Designing a minibinder for a Spo0E-like sporulation regulatory protein

A lone tyrosine stands out among the aliphatic and charged side chains of a mostly helical site on our target, a Spo0E-like sporulation regulatory protein. Here we compare variants of a 63-residue minibinder against that site. No experiment backs these structures or binding outcomes; all are computed predictions.

Target sequence: MRHCSVQVRGLLTRDELDRYNALMEVGSYLESQGRYDLAYTVQREVDLLIQPAIERLKAKSRERDQMTAEYLAAKKAEAEGAAANGTADAGTEEDDE

Starting binder: NAPARLNGGDPVVRLRVRKRPDSLTITFIDADGRRESLTMQMPAKRASRIIAVLKDRFLVEEQ

Each candidate makes one substitution in the template, meaning the best binder so far, and is compared with it.

Problem: Consider arginine 57 to aspartate, in the binder's helix. Does it raise, lower or preserve binding?

Solution: It lowers predicted binding. Arg57 rests against target Glu45, whereas the candidate has no reliable pose. An acid facing that glutamate is plausibly repelled.

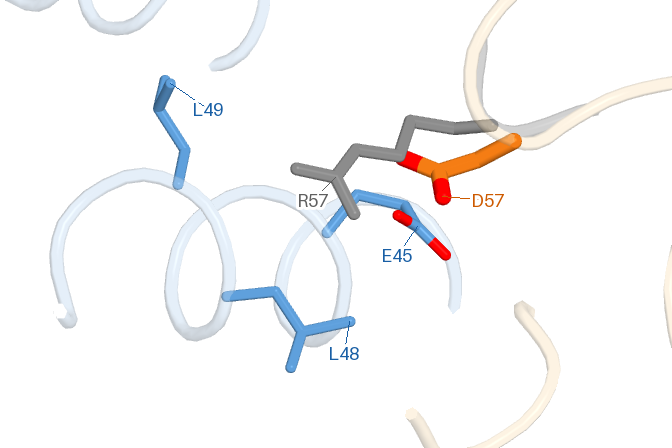
Arginine 57 (gray) to aspartate (orange), overlaid on the template's pose, with target Glu45, Leu48 and Leu49 in blue. Dashes in these pictures mark polar contacts in a single prediction; a bond that most other predictions lack is treated as absent in the text.

Problem: Is methionine 40 to arginine, on the binder's third strand, something I'd regret ordering?

Solution: Probably; modelled binding gets worse. Met40 touches target Val26, and with arginine the binder's placement becomes uncertain. A charge likely suits this nonpolar contact poorly.

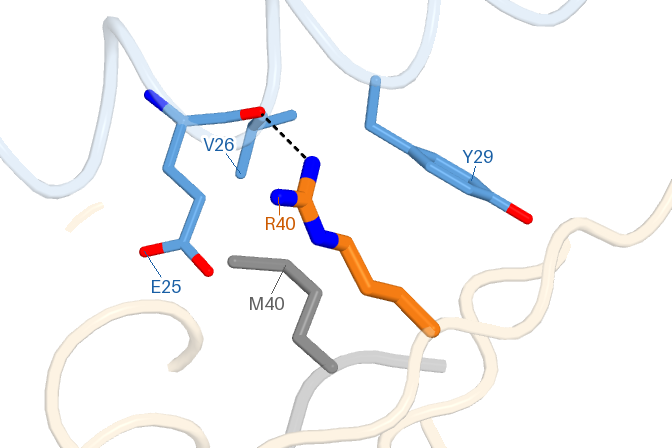
Methionine 40 to arginine, with target Glu25, Val26 and Tyr29.

Problem: Estimate whether leucine 38 to lysine, on the same strand, improves, impairs or maintains binding.

Solution: It is predicted to impair it. Binder Leu38 lies against target Tyr29 and Leu30, and lysine leaves no dependable complex. Burying a charge there is probably costly.

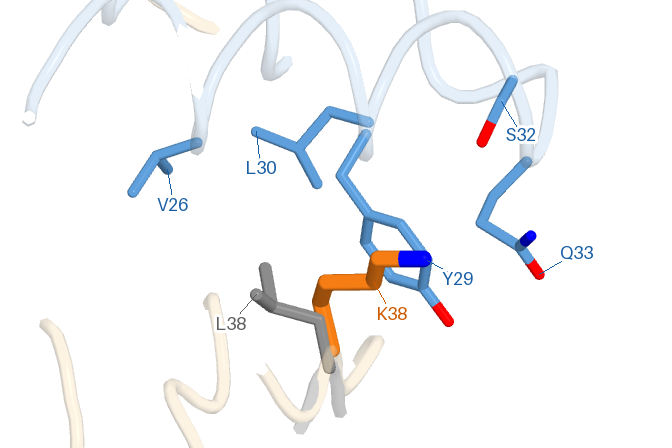
Leucine 38 to lysine, overlaid on the template's pose, with target Tyr29 and Leu30.

Problem: Consider phenylalanine 28 to tyrosine, on the binder's second strand. Does binding rise, fall or hold?

Solution: Predicted binding falls. Phe28 nestles against target Leu30 and Leu38, while the tyrosine version cannot be placed with confidence. Those leucine side chains offer a hydroxyl no partner, which may explain the loss.

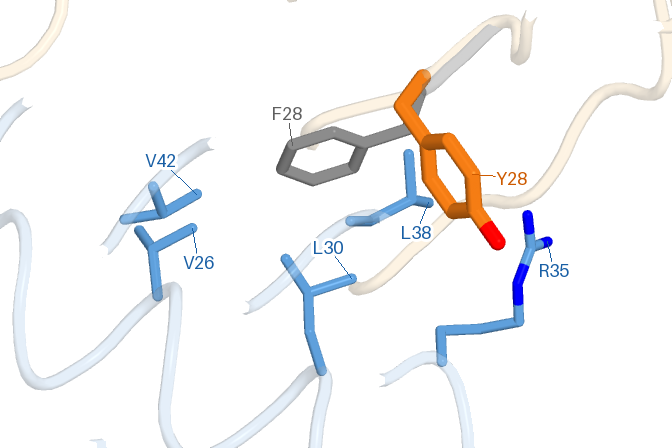
Phenylalanine 28 to tyrosine, overlaid on the template's pose, with target Leu30 and Leu38.

Problem: Would I regret ordering asparagine 7 to serine, in a binder loop?

Solution: Not really; computed binding is about the same. Neither residue keeps a lasting contact with the target, and the template stays as it is.

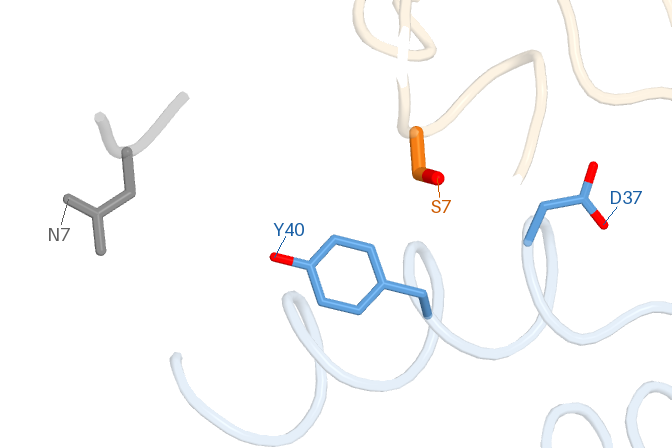
Asparagine 7 to serine, overlaid on the candidate's pose, with target Asp37 and Tyr40.

Problem: Estimate whether serine 48 to aspartate, in the binder's helix, improves, impairs or maintains binding.

Solution: It is expected to roughly maintain it. Neither side chain engages the target steadily, so the added charge seems to matter little. Serine stays.

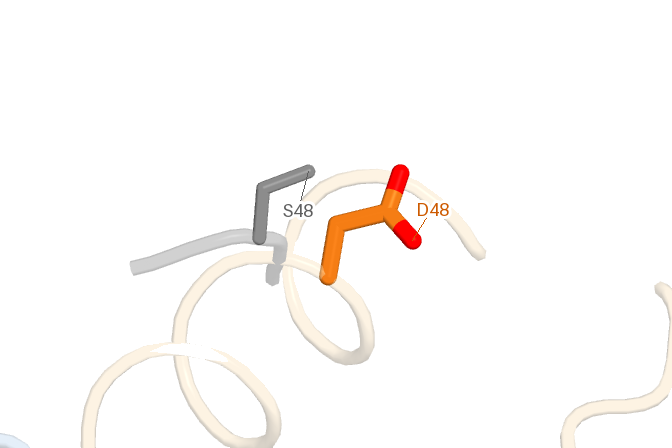
Serine 48 to aspartate, with no target residue near enough to draw.

Problem: Consider phenylalanine 58 to tyrosine, in the loop after that helix. Does it raise, lower or preserve binding?

Solution: It lowers modelled binding. Phe58 leans on target Thr41 and Glu45, and tyrosine gives no trustworthy arrangement. The hydroxyl may crowd this contact. The starting binder remains the template.

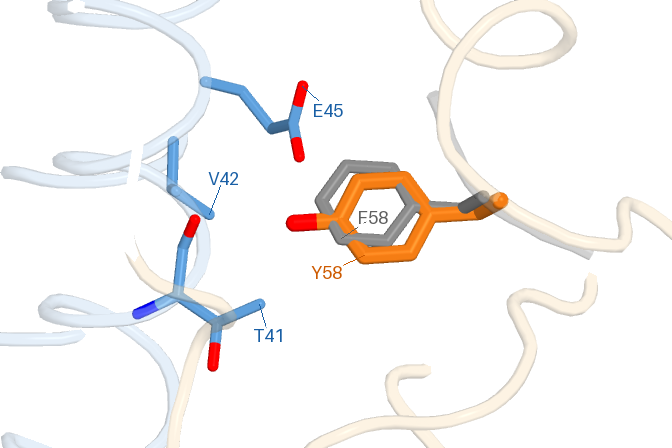
Phenylalanine 58 to tyrosine, overlaid on the template's pose, with target Thr41, Val42 and Glu45.

Problem: Is arginine 57 to histidine something I'd regret ordering?

Solution: No, predicted binding improves greatly. Where arginine only rests on target Glu45, histidine also hydrogen-bonds to it and reaches target Leu23 and Leu49. A compact ring with polar nitrogens seems to suit this mixed surface. Elsewhere, binder Ile26 gains contact with target Val26, and binder Leu38 with target Arg35. This candidate becomes the template.

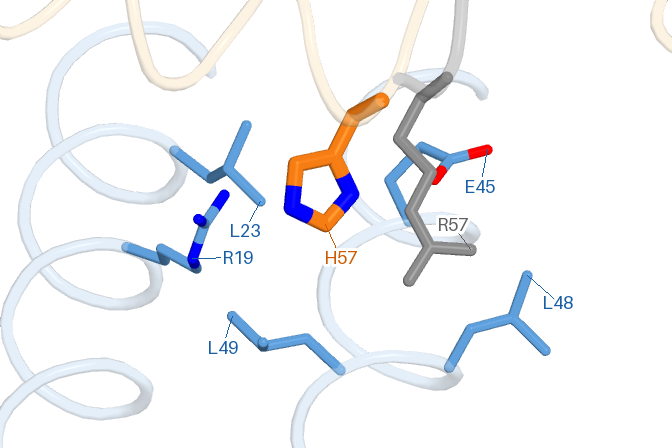
Arginine 57 to histidine, with target Leu23, Glu45 and Leu49.

Problem: Estimate whether valine 53 to glutamate, in the binder's helix, improves, impairs or maintains binding.

Solution: It is predicted to impair it severely. Val53 fits against target Arg19, Ala22 and Leu23, and glutamate leaves the binding mode unresolved. Despite the arginine, this patch appears to prefer a nonpolar partner.

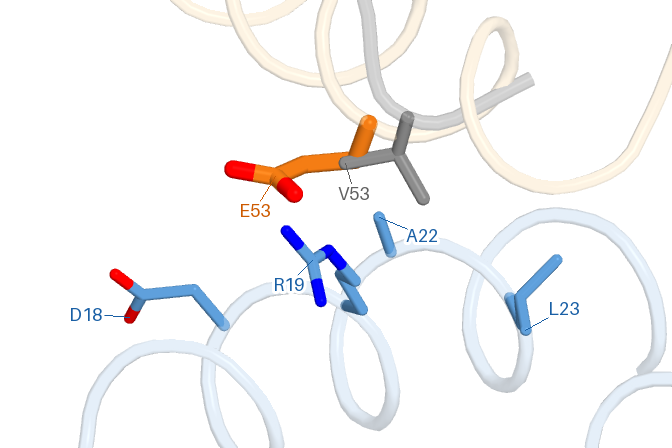
Valine 53 to glutamate, with target Asp18, Arg19, Ala22 and Leu23.

Problem: Consider valine 53 to threonine. Does binding rise, fall or hold?

Solution: Computed binding falls. Threonine keeps valine's target neighbours but replaces a methyl with a hydroxyl, which is probably harder to bury. Binder Ile50 picks up target Ala22, while binder Leu38 loses target Arg35.

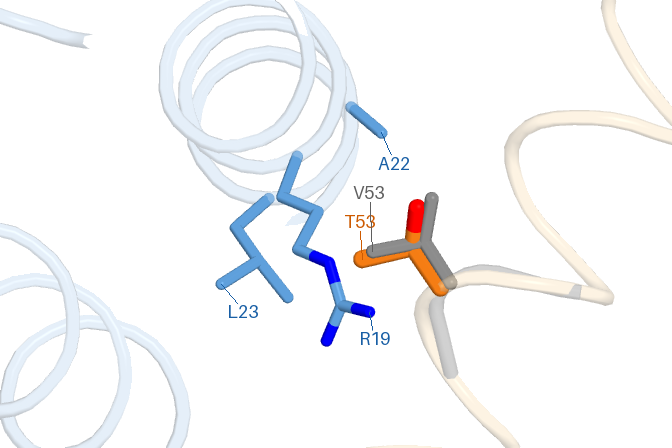
Valine 53 to threonine, with target Arg19, Ala22 and Leu23.

Problem: Would I regret ordering histidine 57 to leucine?

Solution: Probably; predicted binding gets far worse, and no convincing pose emerges. Leucine might suit target Leu23 and Leu49, but it offers neither histidine's flat ring nor its hydrogen bond to target Glu45. Either loss could matter.

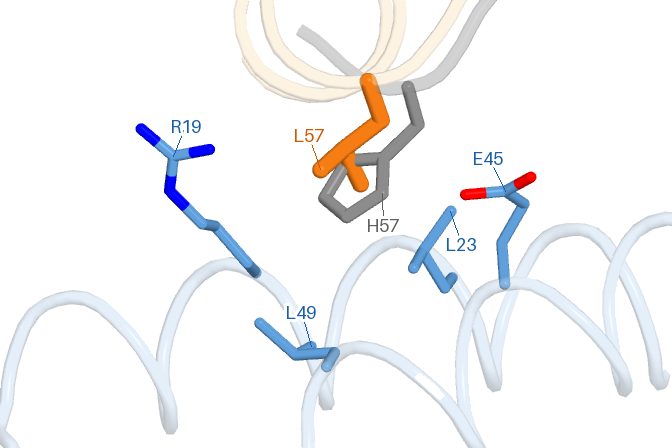
Histidine 57 to leucine, with target Leu23, Glu45 and Leu49.

Problem: Estimate whether aspartate 56 to leucine, in the binder's helix, improves, impairs or maintains binding.

Solution: It is expected to improve it. Leucine gives up aspartate's salt bridge to target Arg19 but still lies against that residue, and binder His57 gains a hydrogen bond to it. Removing the acid may free the arginine for this new partner. Leu56 joins His57 in the template.

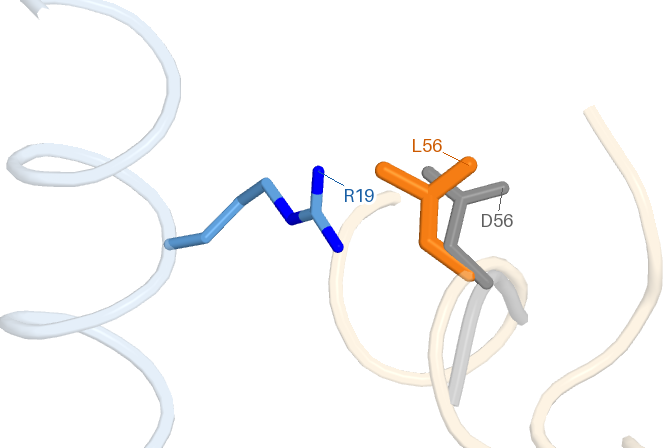
Aspartate 56 to leucine, with target Arg19.

Problem: Consider valine 53 to glutamate on this new template. Does it raise, lower or preserve binding?

Solution: It sharply lowers predicted binding. Glutamate keeps target Arg19 and Ala22 but trades Leu23 for Asp18, where like charges presumably repel. Binder His57 loses its hydrogen bond to target Arg19, and binder Leu38 parts from target Arg35.

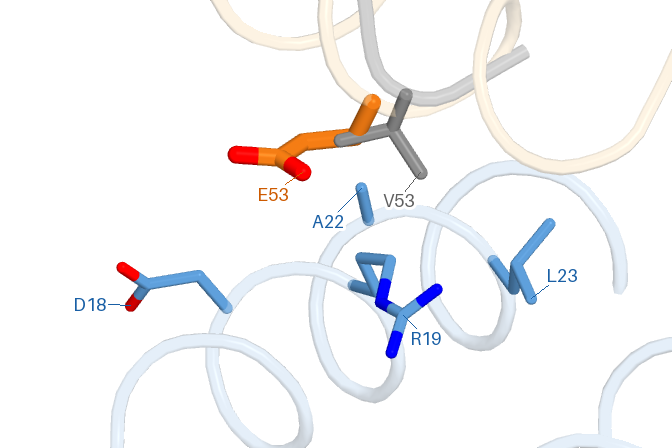
Valine 53 to glutamate, with target Asp18, Arg19, Ala22 and Leu23.

Problem: Is asparagine 7 to alanine something I'd regret ordering?

Solution: Not really; modelled binding is essentially unchanged. Asparagine only grazes target Arg44, and alanine just brushes target Asp37, so little seems at stake. The template stands.

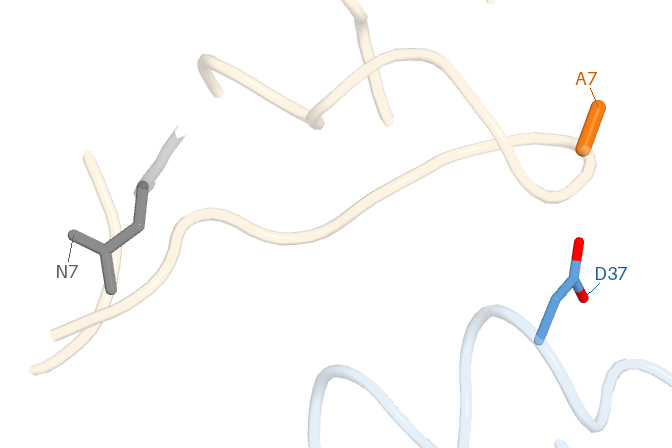
Asparagine 7 to alanine, overlaid on the candidate's pose, with target Asp37.

Problem: Estimate whether asparagine 7 to histidine improves, impairs or maintains binding.

Solution: It is predicted to roughly maintain it. The glancing touch on target Arg44 disappears, and the ring finds no steady partner. Asparagine stays.

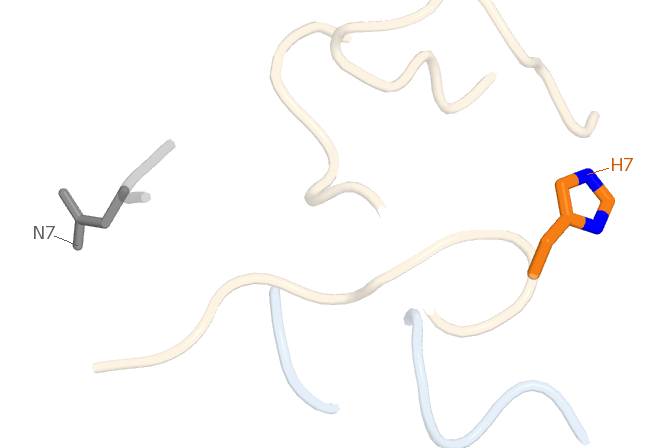
Asparagine 7 to histidine, overlaid on the candidate's pose, with no target residue near enough to draw.

Problem: Consider leucine 56 to glutamate. Does binding rise, fall or hold?

Solution: Predicted binding falls. Glutamate stays against target Arg19 and restores the salt bridge, but binder His57 loses its hydrogen bond to that arginine. Both acids at position 56 thus trail leucine, consistent with their competing against His57.

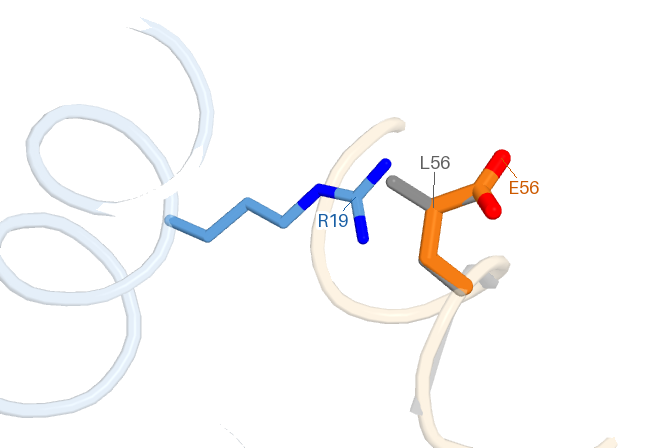
Leucine 56 to glutamate, with target Arg19.

Problem: Would I regret ordering leucine 38 to valine, on the binder's third strand?

Solution: No, computed binding improves. Valine keeps target Leu30 and Arg35 and lets go of Gln33. Backbone hydrogen bonds appear from binder Ser37 to target Arg35 and from binder Asn1 to target Arg44. Smaller, still nonpolar and well suited to strands, valine may let the backbone settle closer. Val38 enters the template.

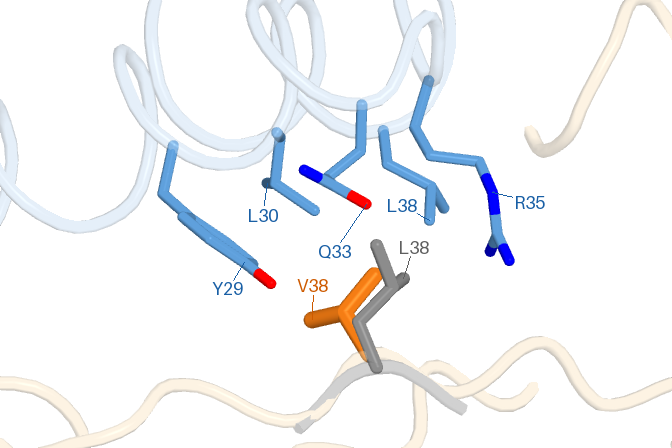
Leucine 38 to valine, with target Leu30, Gln33 and Arg35.

Problem: Estimate whether valine 53 to tryptophan improves, impairs or maintains binding.

Solution: It is expected to impair it greatly. Tryptophan retains target Arg19 and Ala22 but meets Asp18 in place of Leu23, suggesting it is too bulky for valine's niche. Binder Asn1 also loses its backbone hydrogen bond to target Arg44.

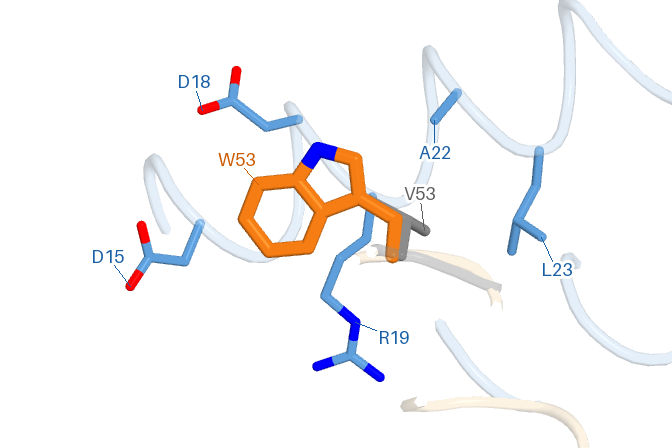
Valine 53 to tryptophan, with target Asp18, Arg19, Ala22 and Leu23.

Problem: Consider histidine 57 to serine. Does it raise, lower or preserve binding?

Solution: It lowers modelled binding steeply. Serine still hydrogen-bonds to target Arg19 and Glu45, but the packing against Arg19, Leu23 and Leu49 is gone, as is the bond from binder Asn1 to target Arg44. Hydrogen bonds alone apparently cannot replace the ring.

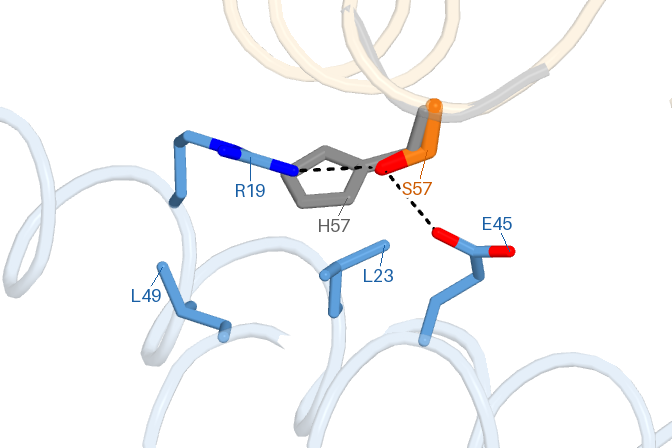
Histidine 57 to serine, with target Arg19, Leu23, Glu45 and Leu49.

The best design overall combines leucine 38 to valine, aspartate 56 to leucine and arginine 57 to histidine. It is predicted to bind far better than the start, with a confidently modelled interface.

Final binder: NAPARLNGGDPVVRLRVRKRPDSLTITFIDADGRRESVTMQMPAKRASRIIAVLKLHFLVEEQ

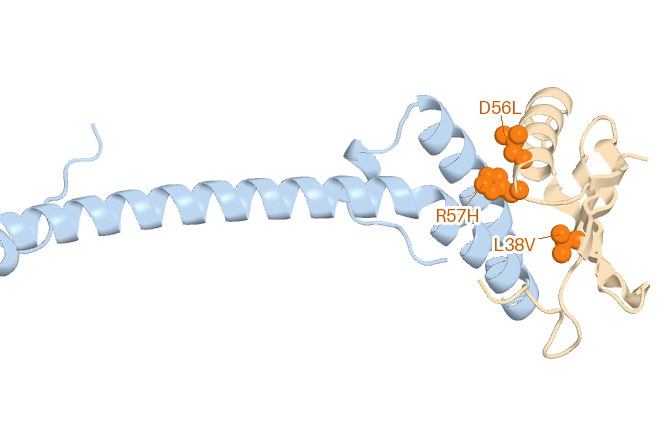
The final complex, with the target pale blue, the binder pale orange and the substituted side chains as orange spheres.

On the binder's helix, the predictions favor histidine at 57, which both packs against target Leu23 and Leu49 and hydrogen-bonds to target Arg19 and Glu45. They favor leucine over an acid at 56, and small, nonpolar valine at 53. Just beyond the helix, Phe58 covers target Thr41 and Glu45.

On the binder's strands, they favor nonpolar side chains: Phe28 against target Leu30 and Leu38, Val38 against target Leu30 and Arg35, and Met40 against target Val26 and Tyr29. Modelled salt bridges join binder Glu36 to target Arg35, and binder Arg46 and Arg49 to target Glu25, though no candidate tests them.

The predictions argue against lysine at binder position 38, arginine at 40, an added hydroxyl at 28 or 58, polarity or bulk at 53, and a side chain at 57 that offers mainly packing or mainly hydrogen bonds. Positions 7 and 48 appear indifferent to the substitutions tried.